# Fitting a minibinder to a DUF2089 protein

This site poses a mixed chemical problem. Greasy side chains on the target's helices lie beside acidic and basic ones, and a nearby loop exposes backbone groups that need hydrogen-bond partners. A binder has to cover the first kind of surface without stranding the others away from water.

The target is a DUF2089 domain-containing protein from Bacteroidota, possibly just one domain of it, and the binder is a helical minibinder of 71 residues. All structures and outcomes here are computed, and none has been confirmed by experiment.

Target sequence: MIPKLPIQCPSCENVLLVRQLICENCDTTVSGRYMLPVFLKLTEEEQQFILQFLISSGSLKEMAAKMSISYPTVRNKLDDIIEKISKL

Starting binder: GLVSEEPKQLLIIIVRLAIRLAPKLSPRTKRRLAREYVRRIREAKTPRELRRVMRDFLDDFDREQEAEAAQ

Co-folded model of the target and the binder:
Amino acid sequence: MIPKLPIQCPSCENVLLVRQLICENCDTTVSGRYMLPVFLKLTEEEQQFILQFLISSGSLKEMAAKMSISYPTVRNKLDDIIEKISKL
Amino acid sequence: GLVSEEPKQLLIIIVRLAIRLAPKLSPRTKRRLAREYVRRIREAKTPRELRRVMRDFLDDFDREQEAEAAQ
């Protein structure tokens, strides 16, 4: 079982960088200082929320119905995620 | 603070995908939404501006889907 990718430093909670990637086919390593894509800096719940928005064809009313919560609640949560993204 | 390019690229992807996957919108409406809001995301300089563009997009996108569904 491959462990889940950590995003934040366990000691200070700052966002991690990637120093090395490996190819499991040919054992090549790629070393550097790579930033995590912005999407990965969101929590798993935030990522799933965006996925549900897209899968619901962008219909916030359909999304709210499927999640059994109000339209304003869905809209506010999406607005909060967008605000977080804009500051990353 | 100024918005960096990576957040803008992510939001442009989200906008383009939402528009592409919206089965109720006409091709003309899809082109208008994409052209207008991708441009405005690229032009935004601060997180507040970017947040406003996205709020405007969601309002416009939701309204257009409701209008076309009613026909």

Substitutions always belong to the binder. Each mutant is compared with the reference, the best design so far, which is initially the starting binder.

## 1. What do L11→F and D62→E do together?

Result: A predicted gain, and this mutant becomes the reference. In helix 1, L11 touches target I85, while the larger F11 reaches target I82 as well. In helix 3, E62 keeps the hydrogen bond that D62 makes to target Y71 and also rests against that residue. Binder Q65 loses its hydrogen bond to the target G58 backbone.

Both longer side chains plausibly fill the interface better, but neither can be credited alone.

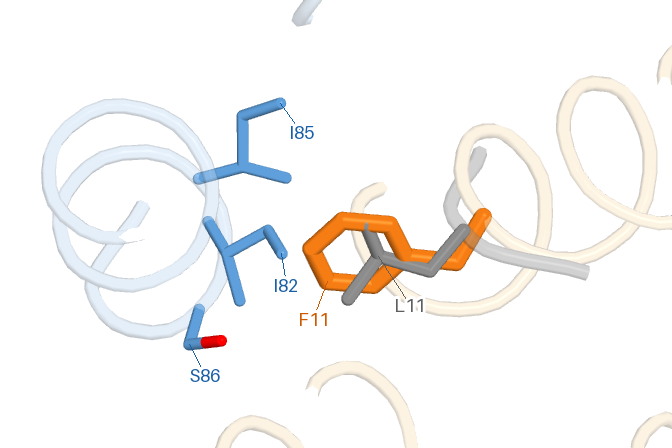
L11→F beside target I82, I85 and S86, with the old side chain in gray, the new one in orange and target residues in blue. Dashes in these pictures mark polar contacts in a single prediction; the discussion ignores those that don't recur across predictions.

## 2. How does L21→V fare in helix 1?

Result: No real change is predicted, so the reference stays. L21 lies against target L54 and makes a backbone hydrogen bond to target S57, whereas the shorter valine simply touches S57. Binder Q65 regains its bond to target G58, which may offset the lost contacts.

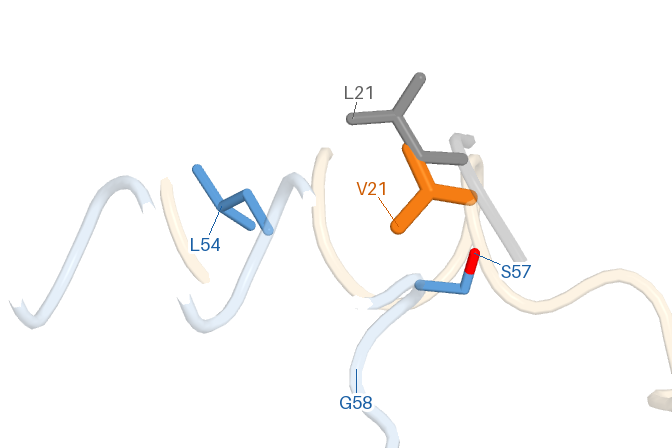
L21→V with target L54, S57 and G58.

## 3. What happens with P7→W and L58→D?

Result: The pair brings a large predicted loss and is dropped. In the reference, P7 in helix 1 meets target I85 and L88, and L58 in helix 3 sits among target F53, R75, L78 and I82. The mutant cannot be placed reliably on the target. Burying a carboxylate among mostly greasy neighbors is probably costly, and tryptophan may be too bulky for proline's spot. Either could be responsible.

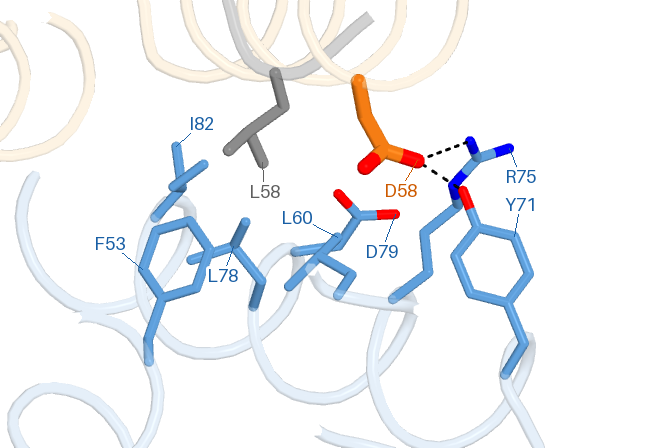
L58→D among target residues including F53, R75, L78 and I82.

## 4. Do E6→P and R55→K alter the fit?

Result: The prediction holds about level, and neither is kept. E6 in helix 1 leans on target V38, and R55 in helix 3 forms a salt bridge with target D79. Both replacements only graze these partners. R55 also sits near the positive target R75, so repulsion may cancel some of that bridge's value.

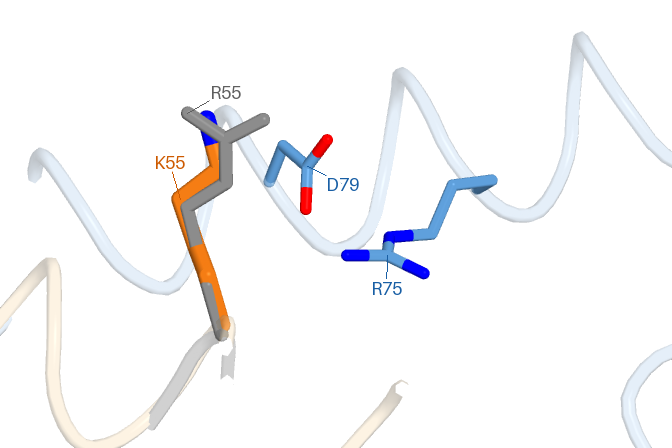
R55→K near target R75 and D79.

## 5. What does K24→V do in the loop?

Result: Essentially nothing shifts, and the reference stands. Neither lysine nor valine makes lasting contact with the target, which probably explains why removing the charge matters so little.

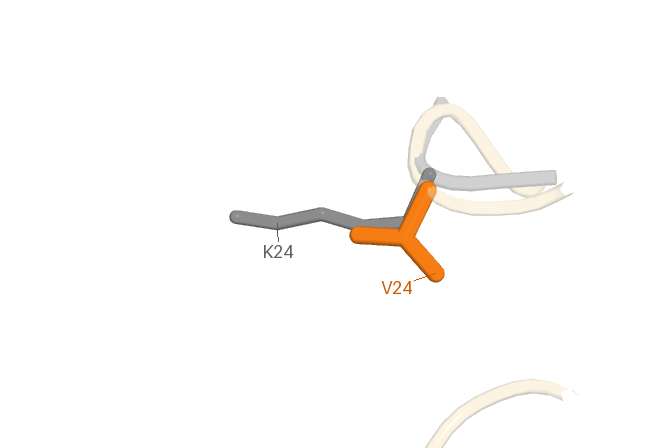
K24→V, with no target residue close enough to draw.

## 6. How does R51→F compare in helix 3?

Result: It comes out about even and is not adopted. R51 lies along target I82 and E83. Phenylalanine keeps both, reaches target D79 and adds a backbone hydrogen bond to target S86, while binder R55 stops resting on D79. Extra contacts at one position need not improve the whole design.

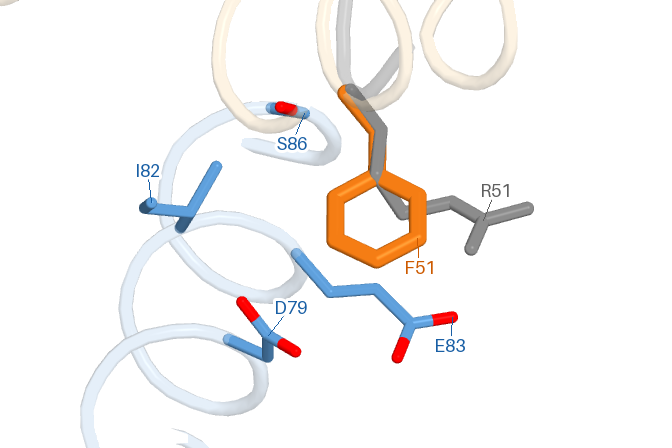
R51→F with target D79, I82, E83 and S86.

## 7. What follows from F11→Q and L50→T?

Result: A large predicted loss leaves the reference in place. F11 covers target I82 and I85, and L50 in helix 3 touches target S86. With both made polar, no dependable bound arrangement emerges. Glutamine is probably a poor partner for the isoleucines, though this mutant cannot separate its effect from threonine's.

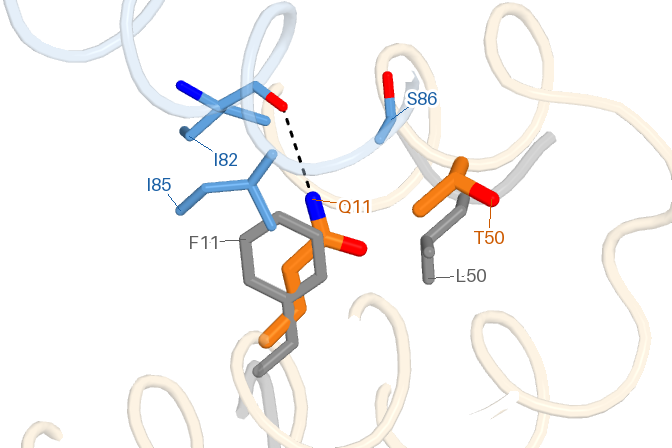
F11→Q and L50→T beside target I82, I85 and S86.

## 8. Where do P47→A and D56→E lead?

Result: Neither a predicted gain nor a loss, so the reference is unchanged. Both positions are in helix 3. Alanine meets target S86 and K87 just as proline does, and neither acid at binder position 56 engages the target consistently.

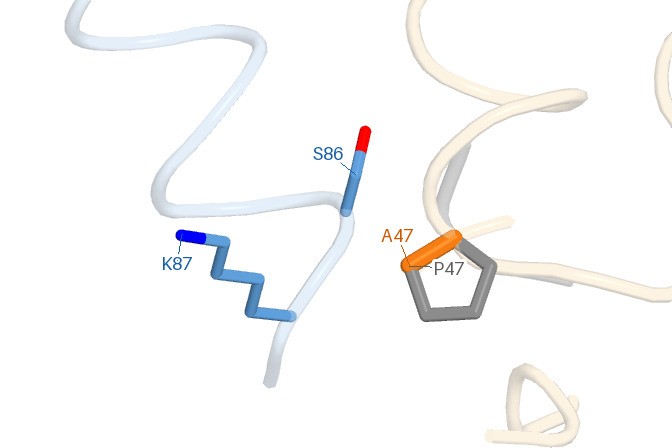
P47→A next to target S86 and K87.

## 9. What is the effect of E6→F?

Result: The predicted loss is large, and E6 stays. Phenylalanine still touches target V38, but binder L10 loses V38 and binder I14 loses target I50. A salt bridge from binder R51 to target E83 appears without making up the difference. Since proline is tolerated here in mutant 4, the likelier problem is the ring's bulk unsettling helix 1, rather than the missing charge.

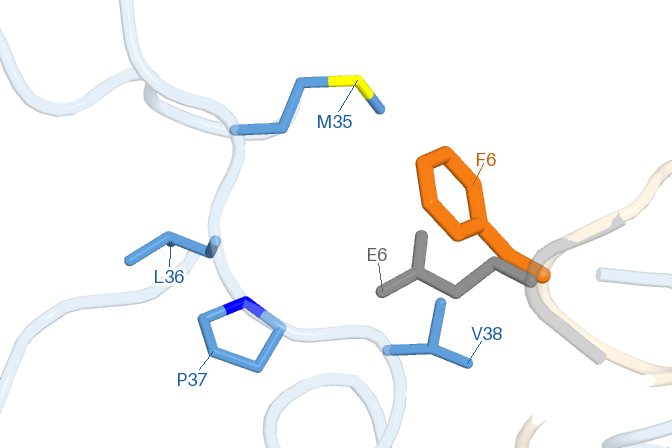
E6→F with target M35, L36, P37 and V38.

## 10. How does the interface respond to P47→D?

Result: The prediction hardly moves, and the reference keeps its proline. Aspartate retains the contacts with target S86 and K87. An acid might be expected to pair with that lysine, but no salt bridge appears.

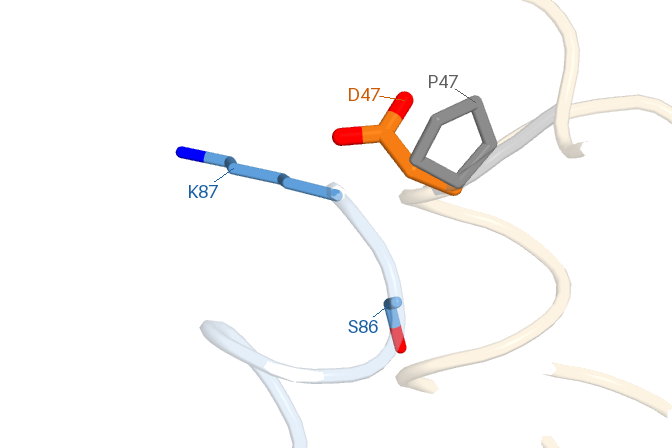
P47→D beside target S86 and K87.

## 11. What about P47→Y?

Result: Another near tie, with the same reference carried on. Tyrosine also rests on target S86 and K87. Small, acidic and aromatic residues all serve here, suggesting an edge position with room to spare.

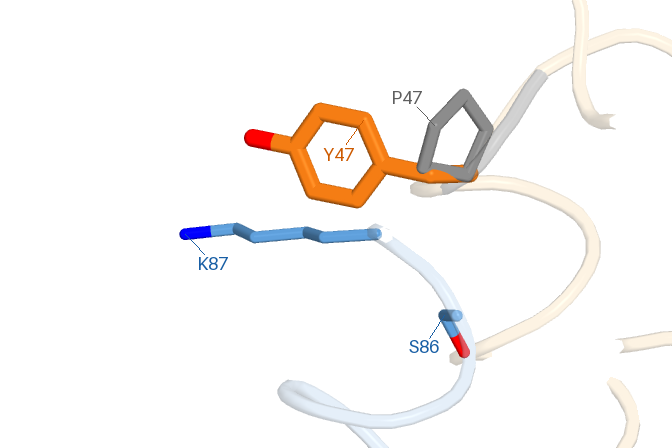
P47→Y with target S86 and K87.

## 12. What does F11→R do?

Result: This substitution gives a large predicted loss and is discarded. Where phenylalanine covers target I82 and I85, arginine leaves the binder with no reliable placement. This time position 11 is tested alone, supporting the inference that the patch needs a nonpolar partner and accommodates charge poorly.

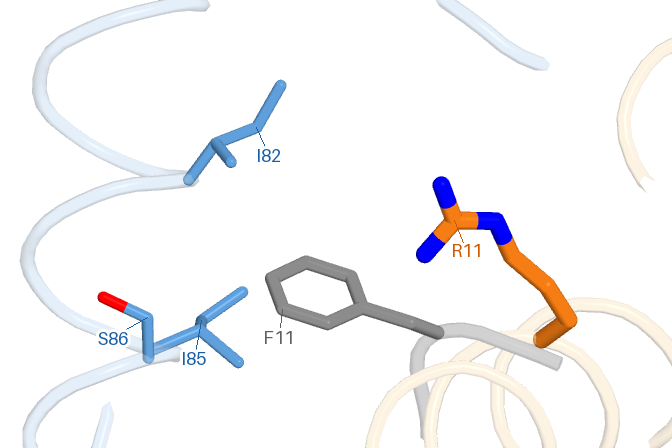
F11→R near target I82, I85 and S86.

## 13. How does A22→N fare in the loop?

Result: It earns a predicted gain and becomes the reference. Alanine only brushes target S57, while asparagine hydrogen-bonds to its backbone. Binder Q65 also recovers its bond to target G58, though R55 no longer rests against target D79. An amide suits exposed backbone and probably helps secure the target's loop. The Q65 bond seems insufficient by itself, as it also returns in mutants 2 and 6.

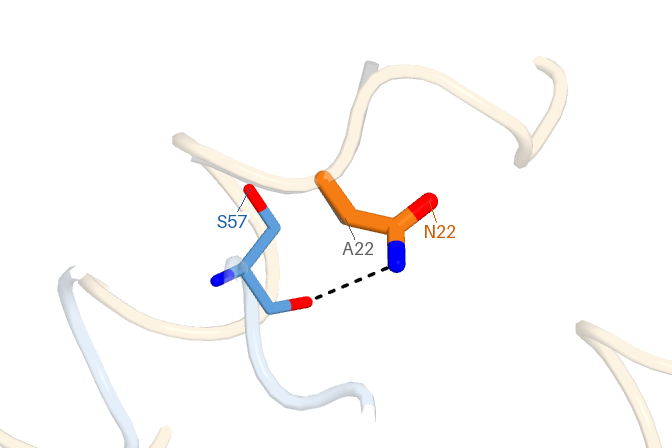
A22→N beside target S57.

## 14. What comes of P7→I?

Result: A large loss is predicted, so P7 remains. Isoleucine touches the same target residues as proline: V38, I85 and L88. Elsewhere, however, binder F11, I14 and P47 lose contact with target S86, I50 and K87, respectively. Proline's compact ring and constrained backbone may seat helix 1 in a way that a branched side chain cannot.

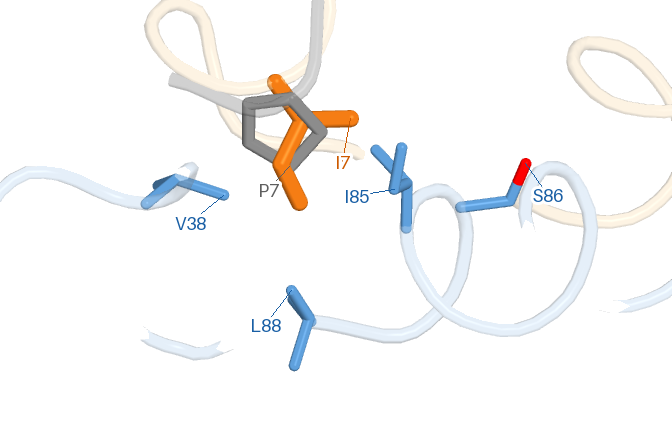
P7→I among target V38, I85, S86 and L88.

## 15. What do E6→G and L17→T do together?

Result: The pair yields a predicted gain and is carried into the reference. Both substitutions shrink side chains in helix 1. Glycine all but gives up glutamate's contact with target V38, and threonine keeps leucine's contact with target L54. The contacts do not explain the gain. Less bulk might let the helix settle, but neither substitution is tested alone.

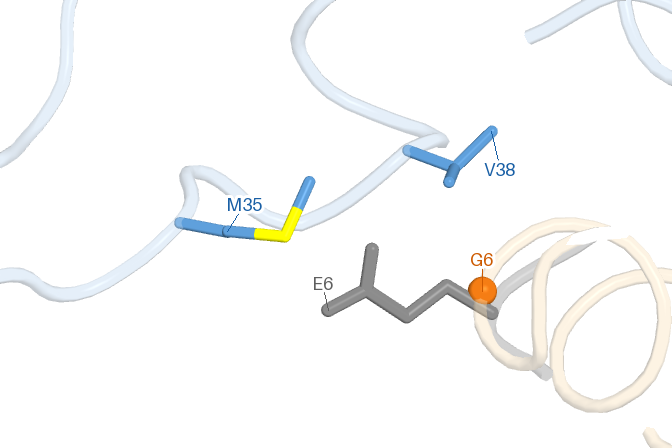
E6→G near target M35 and V38.

## 16. What happens with P7→V and L58→P?

Result: A predicted loss, and the reference holds. Valine keeps proline's contacts with target V38, I85 and L88. P58 retains target F53 but trades R75 and I82 for L60. Binder A18 parts from target F53, and binder N22 and E62 lose their hydrogen bonds to target S57 and Y71, despite new contacts from binder R55 and F57. Proline may distort helix 3, although valine could share the blame.

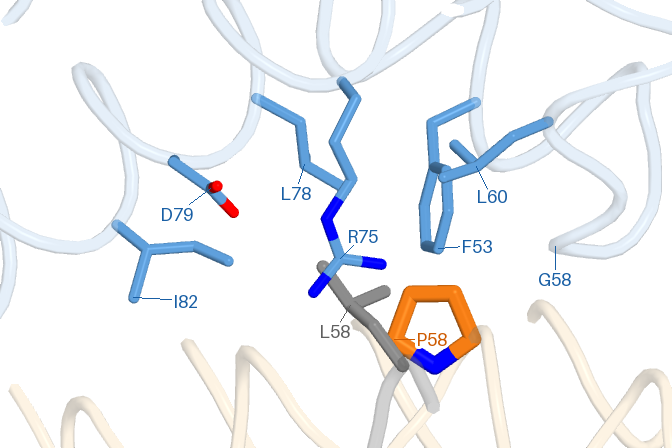
L58→P among target residues including F53, L60, R75 and I82.

## What does this target want from a binder?

The best design is mutant 15, which carries E6→G, L11→F, L17→T, A22→N and D62→E. It shows a large predicted gain over the start, and its interface is modelled with confidence.

Final binder: GLVSEGPKQLFIIIVRTAIRLNPKLSPRTKRRLAREYVRRIREAKTPRELRRVMRDFLDDFEREQEAEAAQ

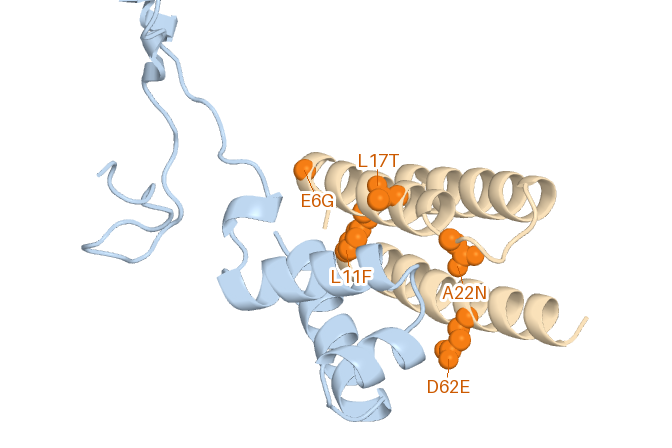
The final complex, with the target in pale blue, the binder in pale orange and side chains that differ from the start as orange spheres.

The predictions favor a nonpolar core. On helix 1, that means proline at position 7 against target V38, I85 and L88, and a large hydrophobe such as F11 over target I82 and I85. On helix 3, L58 spans target F53 and I82. Binder L10, I14, A18 and M54 complete this surface, though they are untested.

Around the core, the favored design offers hydrogen bonds from N22 and Q65 to the target backbone at S57 and G58, and from E62 to target Y71. Of these residues, only N22 has an isolated predicted benefit. Binder R55, D59 and E66 pair with the oppositely charged target D79, R75 and K61. Binder positions 21, 24, 47 and 51 tolerate their single substitutions without improving.

The predictions argue against arginine at binder position 11, a bulky ring at 6 and isoleucine at 7. Less certainly, because the evidence comes from paired substitutions, they also disfavor glutamine at 11 and aspartate or proline at 58. Overall, they favor compact residues at the start of helix 1, greasy side chains over the target's isoleucines and amides facing its loop.